# Fitting an antibody to a bacteriocin-protection protein

A leucine on one strand of a bacterial bacteriocin-protection protein sits where the heavy and light chains of our starting antibody Fv meet it. All structures and outcomes here are computed, so experiments might tell a different story.

The target: MQIGETLFVTTREEFRKWLEKNHQTKKEIWLIQYKKATKKPSVKFHDAVEEAMCFGWTESIGFKGLDAERYVTRYTPRKAKSKWSEKNKERARKLIAEGKMTPAGRASLPNGVK

The starting Fv: VH: QVQLQESGPGLVKPSETLSLTCTVSGFSVSKYGLHWVRQAPGKGLEWLGVIFMGGVTVYNTPFTSRLTISVDTSKNQFSLKLSSVTAADTAVYYCARAFKDGLDHWGQGTLVTVSS VL: EIVLTQSPDFQSVTPKEKVTITCRASQSVFTNLHWYQQKPDQSPKLLIKHASTLESGIPSRFSGSGSGTDFTLTINSLEAEDAATYYCQQSKTLRPTFGQGTKLEIK

Co-folded model of the target and the binder:
């Protein structure tokens, strides 16, 4: 399958900057990440999930292998009516408490998350 | 011993489809990034596209509407199709394997001429 | 698209001299930059991967350095067989690009 626009960054702060600029106008991004075992600089999977959540985005295609060292994860705006796991609700509460959640992220939260 | 070899017609008429096959040995096509790169006579290297494991493809932007890269795991081959060719598509075409991002093994190259 | 600009385009060099070729990227490619040698009528050959790692079987007179946007390929004591065109290539994105090439001639 042909994939769309890609992004490679080495820190969660760099991915957050991309989201700050693009979360309202872009419809997807394919994040290029190195597998943990390589120990190469790369934004960590869970850190990327958290930064996306802060902007109302979510992984829609997770962990698509490219080769021995790399995978891609597709991030898109979270759909209305998507089901929230208790783990993700707790993650959202943590991000709110840390002051990282943006207005777009808060607008995407399920009822009962504060 | 890692080897790649391009094969296909050396002459293609304008507006037709250029079709090439890369036959590999010493590794499995399903485990590496597999690239096509071309070089017009007297010019530099131009990357065309890649196919990764699981069938993920990425094409160079000018070619996204004309280029198809595919793999045949049973024959240990991958292929290039470039539709609607013109004289500007005349080049030596290389297949290459990526290992840890570098293109560490290349085919010998095959000249394809687009001419009436 | 990430544009790689090499310098010089062409250089006539004397054997045993030190030769330096540069590659400048239009944006940071971190250390995801590779160098290739192409002799006349031959396929490209990988020399240096990830800015500075010498590929197996490549003579130690070749070395690479740099990160971010500025990269250098060095040939410490040029030999006649090093007459070739040299290309840099970035792999930061899944759409690699090549520099325009640097042709070295002996004399």

That leucine is L66. Target residues have no prefix, while H: and L: mark the antibody's heavy and light chains, each numbered sequentially. Every variant is built on the baseline, the best design so far, and compared with it.

## 1. H:F52D + H:G54R

In CDR-H2, H:F52 rests on L66 and H:G54 grazes K64. Does putting charges here hurt binding?

Yes, predicted binding suffers. The antibody shifts, bringing the aspartate to F63 and the arginine near the like-charged K64. H:M53 loses L66 and D67, which probably matters, though neither mutation can be blamed alone.

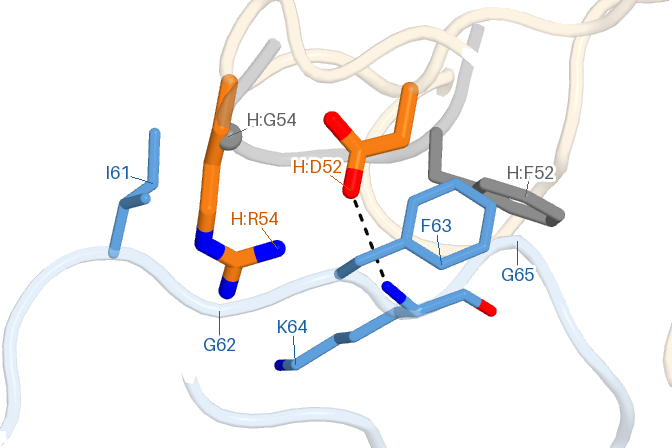
H:F52D + H:G54R near I61 to G65, with the old binder overlaid on the new pose, old side chains gray, new ones orange and target residues blue. Throughout, dashed lines are the polar contacts of just the one model drawn; some don't hold up in repeat predictions, and the text doesn't count them.

## 2. H:K100R + L:K92F

H:K100 in CDR-H3 hardly reaches E69, while L:K92 in CDR-L3 leans on F8. Is this pair bad news for binding?

Yes, the prediction is bad news. The arginine forms a salt bridge with E69 but approaches the positive K40, and the phenylalanine finds no stable partner. Repulsion and lost packing may outweigh the bridge.

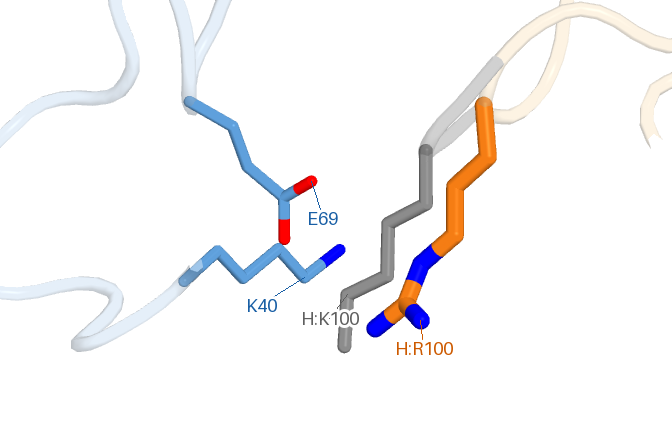
H:K100R beside K40 and E69.

## 3. H:V58W

H:V58 in CDR-H2 sits against I3. Is tryptophan likely to reinforce the interaction?

No, it is predicted to undermine it severely. The antibody can no longer be placed reliably, so there are no contacts to read. The large ring may simply not fit.

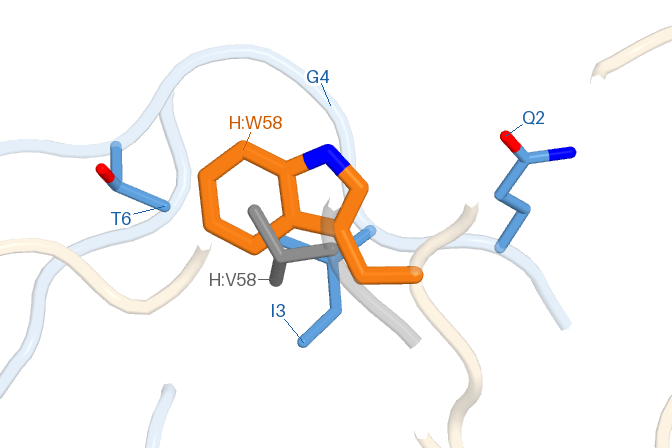
H:V58W with Q2, I3, G4 and T6.

## 4. H:K100F

H:K100 only brushes E69. Is phenylalanine an improvement over the baseline?

No, it is a predicted step backward. The residue meets A68 and E69, and its backbone hydrogen-bonds to R70, but neighboring H:D101 loses its salt bridge with R70. Accommodating the ring may disturb the loop.

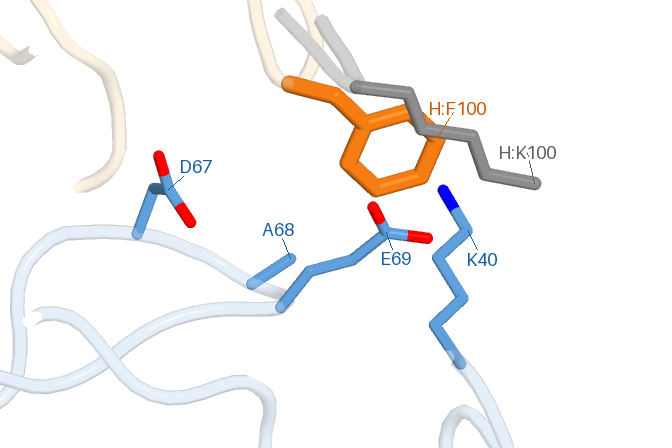
H:K100F among K40, D67, A68 and E69.

## 5. H:Y59E + L:L94F

H:Y59 in CDR-H2 touches Q2, and L:L94 in CDR-L3 nestles among T6, I32 and L66. Is this variant predicted to be the better binder?

No, it is predicted to be far worse. No trustworthy arrangement emerges. Lost aromatic packing and crowding near L66 are both plausible causes.

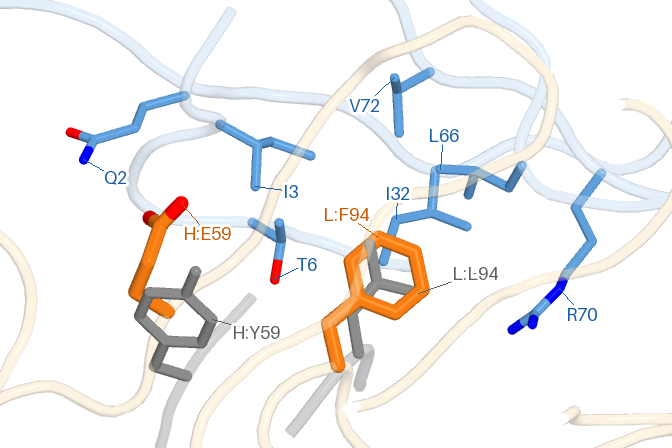
H:Y59E + L:L94F with Q2, T6, I32 and L66.

## 6. H:M53Y + L:F30G + L:N32D

H:M53 in CDR-H2 lies along L66 and D67, bonding backbone to backbone with L66. In CDR-L1, L:F30 covers F8 and T10, and L:N32 skims F8 and Y34. Do these mutations make a better or a worse binder?

A worse one, by prediction. The tyrosine makes only glancing contact, the backbone bond disappears, and neither light-chain position keeps a steady partner. Both loops seem to loosen.

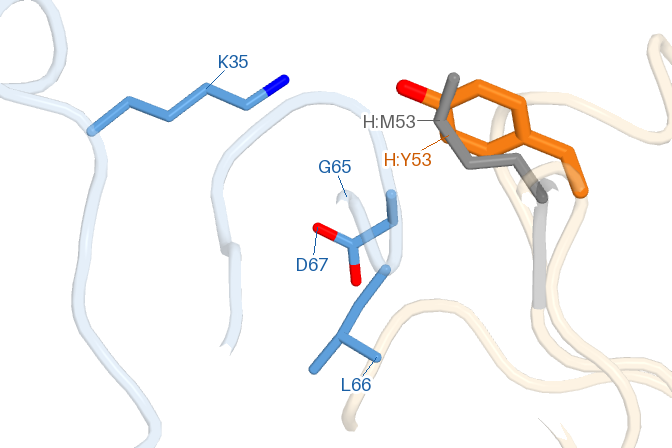
H:M53Y near K35, G65, L66 and D67.

## 7. H:M53Y + H:V56I

H:M53 holds L66 and D67, while H:V56 in the same loop touches I3, K64 and L66. Before we order this pair, does it hurt binding?

Yes, binding is expected to suffer. Isoleucine reaches M1 but leaves L66, and tyrosine again loses the backbone bond. The repetition suggests that a ring at H:53 fits this strand poorly.

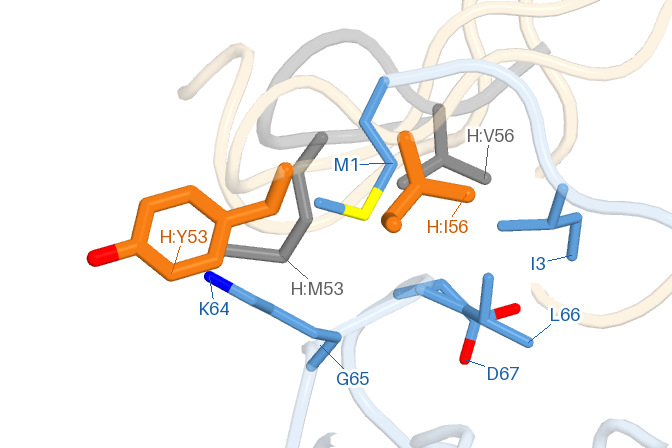
H:M53Y + H:V56I with M1, I3 and K64 to D67.

## 8. L:L94F

L:L94 fits against T6, I32 and L66. Is phenylalanine on its own bad news?

Yes, modelled binding weakens. The ring adds I3, but H:G55 loses its backbone bond to M1 and H:V56 loses L66, as though the bulk displaces CDR-H2. The drop is smaller than in variant 5, suggesting that H:Y59E added harm there.

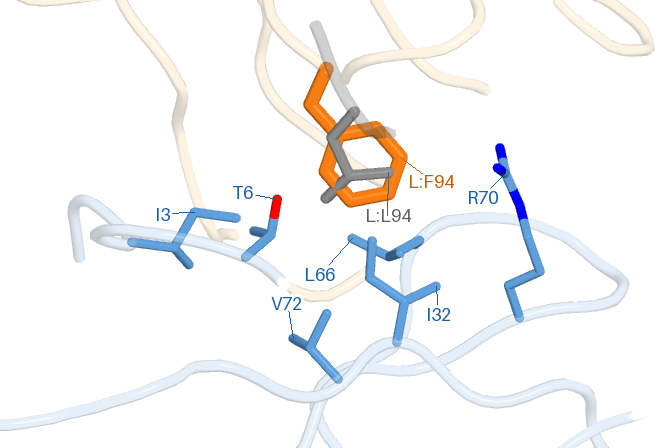
L:L94F among I3, T6, I32 and L66.

## 9. H:D101Q

H:D101 in CDR-H3 hydrogen-bonds to Y34 and forms a salt bridge with R70, close to the negative D67. Is glutamine likely to reinforce the interaction?

Yes, it is predicted to, and this variant becomes the baseline. Glutamine keeps the Y34 bond and lies against R70. A neutral amide probably avoids repulsion from D67, making the salt bridge worth giving up.

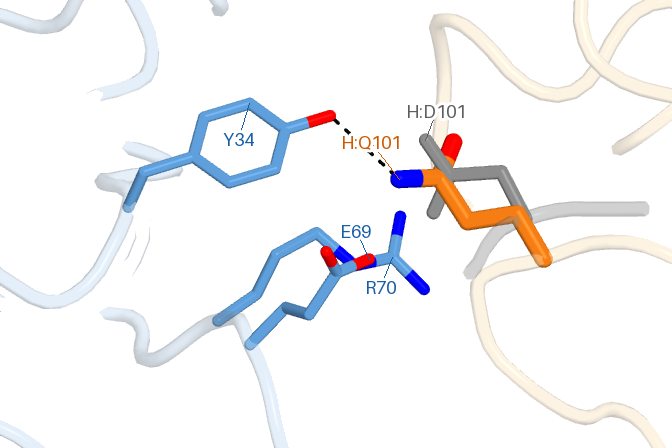
H:D101Q with Y34, E69 and R70.

## 10. H:F52E

The H:F52 ring rests on L66. Does glutamate improve on the baseline?

No, computed binding takes a step backward. Glutamate still touches L66 but sits near D67, and new bonds from L:R95 to the I3 and G4 backbone do not compensate. As variant 1 hinted, an acid seems a poor partner for this hydrophobic spot.

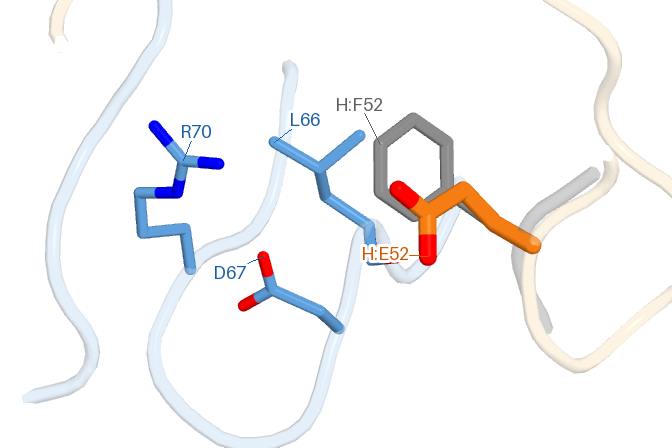
H:F52E beside L66, D67 and R70.

## 11. H:M53I + H:G54S

H:M53 contacts L66 and D67, while H:G54 scarcely meets K64. Is this variant predicted to bind better?

Yes, it is predicted better, and both mutations carry forward. Isoleucine preserves methionine's contacts, including the L66 backbone bond, and adds G65. Serine bonds to the G65 backbone through both its own backbone and its hydroxyl. Together they appear to fasten the loop along the strand.

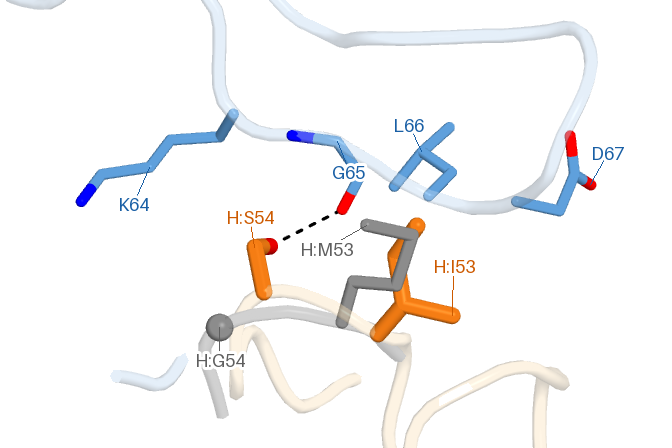
H:M53I + H:G54S along K64 to D67.

## 12. H:S54E + L:K92W

H:S54 bonds to G65, and L:K92 now only grazes F8 and I32. Does this pair give a better or a worse binder?

A worse one, the model says. Glutamate keeps a bond to G65 but loses the backbone pairing. Tryptophan reaches F8 as L:F30 loses it, so it may merely displace a neighbor.

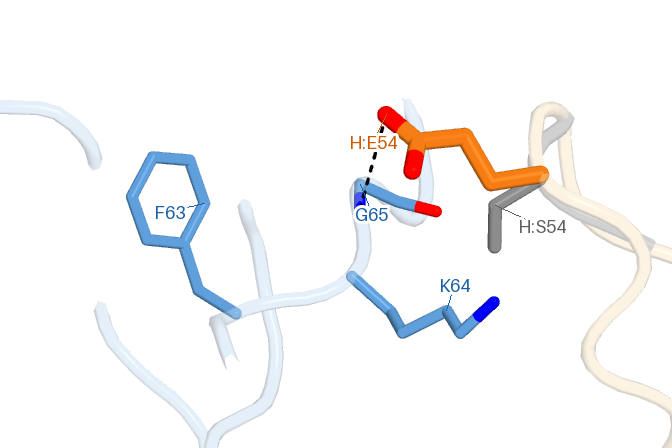
H:S54E near F63, K64 and G65.

## 13. H:V56L + H:V58A + L:F30Y

H:V56 touches I3 and K64, H:V58 touches I3, and L:F30 covers F8 and T10. Does changing all three hurt binding?

No, it is predicted to help, and all three join the baseline. Leucine adds M1 and W30, alanine releases I3 while H:F52 picks it up, and tyrosine keeps F8 and hydrogen-bonds to E14. Better hydrophobic packing is a plausible reason, but the credit cannot be divided.

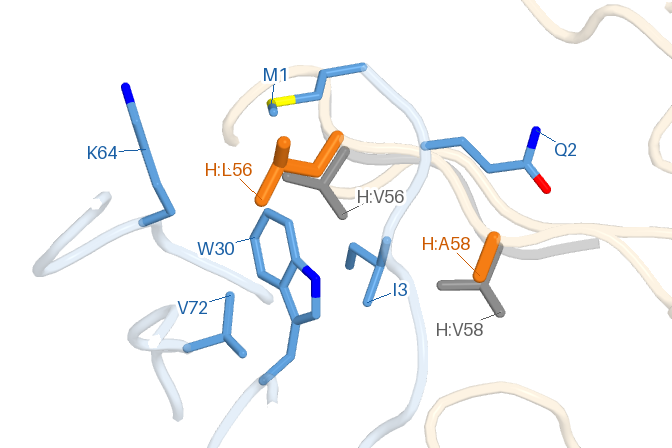
H:V56L + H:V58A with M1, I3, W30 and K64.

## 14. H:T57S + H:Q101L + L:S91E

H:T57 in CDR-H2 bonds to the backbone of M1 and I3, H:Q101 engages Y34 and R70, and L:S91 in CDR-L3 brushes R70. Is this trio bad news?

Yes, for predicted binding it is. Serine keeps threonine's bonds and glutamate remains peripheral, but leucine cannot hydrogen-bond to Y34. That loss is the likeliest cause, despite new CDR-H3 contacts with A68 and E69.

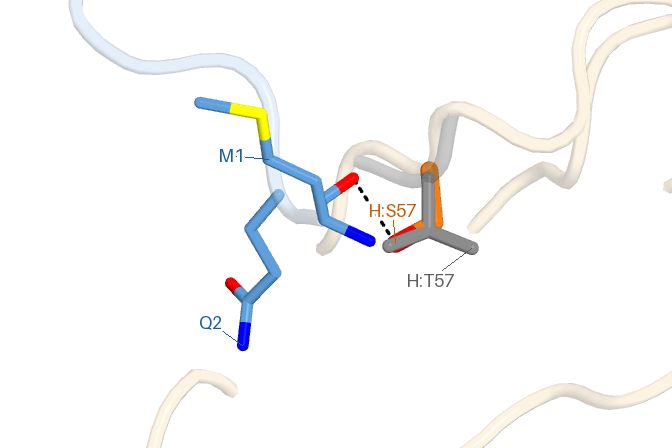
H:T57S beside M1 and Q2.

## 15. H:S54G + H:T57R + L:L94W

H:S54 holds K64 and G65, H:T57 pairs with M1 and I3, and L:L94 touches I3, T6, I32 and L66. Are these mutations likely to strengthen the interaction?

No, they are predicted to weaken it greatly. Tryptophan bonds to G4 and T6 but abandons I32 and L66. Both heavy-chain positions keep their backbone pairing but lose their hydroxyl bonds. These losses probably compound one another.

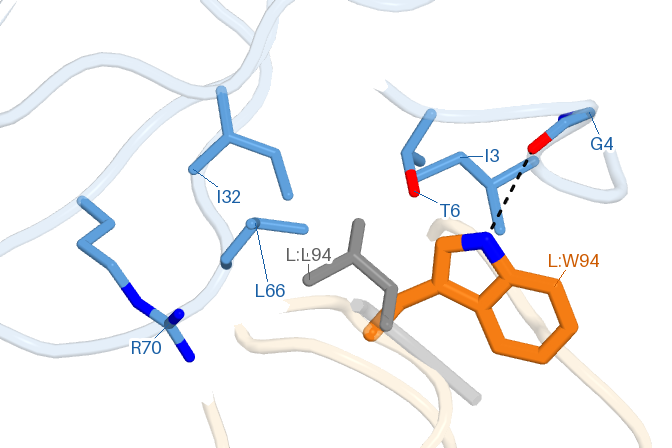
L:L94W with G4, T6, I32 and L66.

## 16. L:V29I + L:N32F + L:R95Y

In CDR-L1, L:V29 has no lasting target contact and L:N32 skims F8 and Y34. In CDR-L3, L:R95 bonds to the I3 and G4 backbone. Is this variant an improvement?

Yes, a predicted improvement, and it becomes the baseline. Phenylalanine settles against F8 and Y34, tyrosine retains the I3 bond, and isoleucine stays off the target. Aromatic packing is a likely explanation, though no variant isolates it.

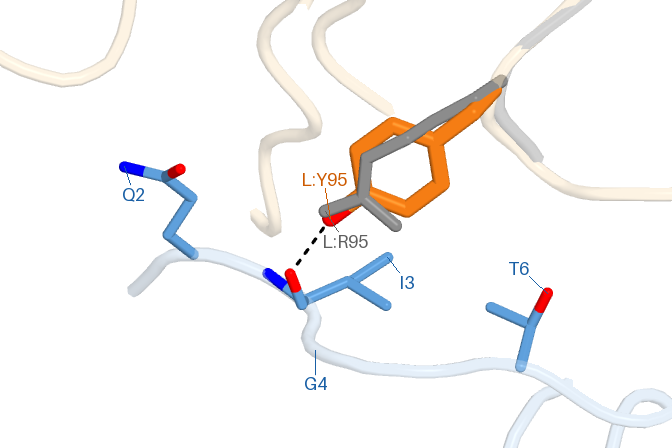
L:R95Y near Q2, I3, G4 and T6.

## 17. H:S54G + L:Y30G

H:S54 engages K64 and G65, and L:Y30 leans on F8. Is the double glycine variant predicted to be the better binder?

No, it is predicted worse. H:54 keeps only its backbone bond, L:30 lets go of F8, and L:F32 loses Y34. Glycine removes contacts and may also make both loops floppier.

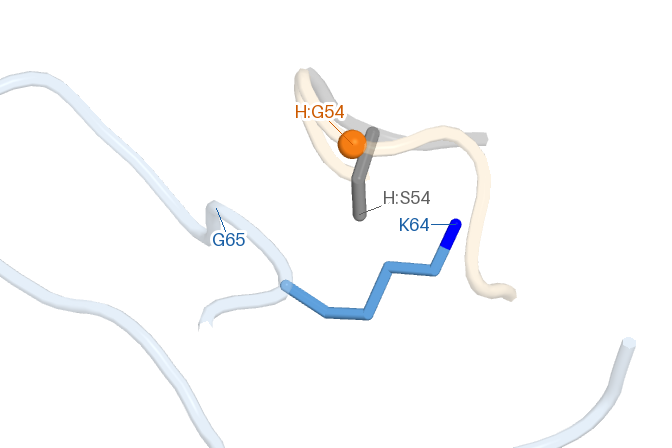
H:S54G beside K64 and G65.

## What this target wants

The best design is variant 16, predicted to bind far better than the start. It carries H:M53I + H:G54S + H:V56L + H:V58A + H:D101Q + L:V29I + L:F30Y + L:N32F + L:R95Y.

Its sequence: VH: QVQLQESGPGLVKPSETLSLTCTVSGFSVSKYGLHWVRQAPGKGLEWLGVIFISGLTAYNTPFTSRLTISVDTSKNQFSLKLSSVTAADTAVYYCARAFKQGLDHWGQGTLVTVSS VL: EIVLTQSPDFQSVTPKEKVTITCRASQSIYTFLHWYQQKPDQSPKLLIKHASTLESGIPSRFSGSGSGTDFTLTINSLEAEDAATYYCQQSKTLYPTFGQGTKLEIK

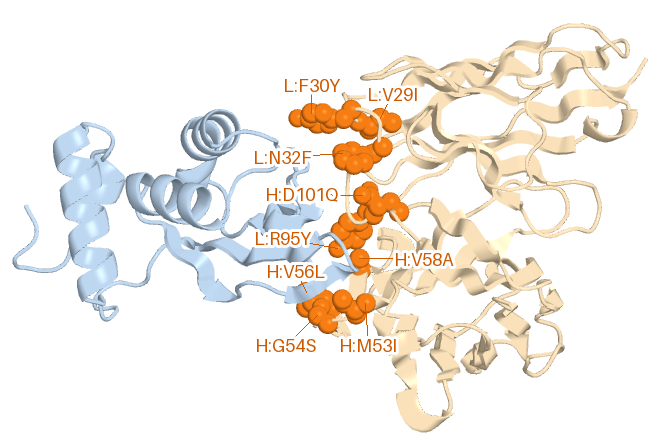
The final complex, with the target pale blue, the binder pale orange and side chains that differ from the start as orange spheres.

The predictions favor a CDR-H2 that pairs with the target's backbone: H:I53 with L66, H:S54 with G65, and H:T57 with M1 and I3. Small hydroxyl side chains at H:54 and H:57 add further bonds. Hydrophobic H:F52, H:L56 and L:L94 cover the patch around I3 and L66.

They also favor aromatic rings at L:30 and L:32 against F8, and a neutral hydrogen-bonding side chain at H:101 facing Y34. Of the retained mutations, only H:D101Q is tested alone.

The predictions argue against acids at H:52, large rings at H:58, H:100 and L:94 and, less certainly, tyrosine at H:53 or glycine at H:54 and L:30. A new contact seldom seems to pay when it costs the backbone pairing already in place.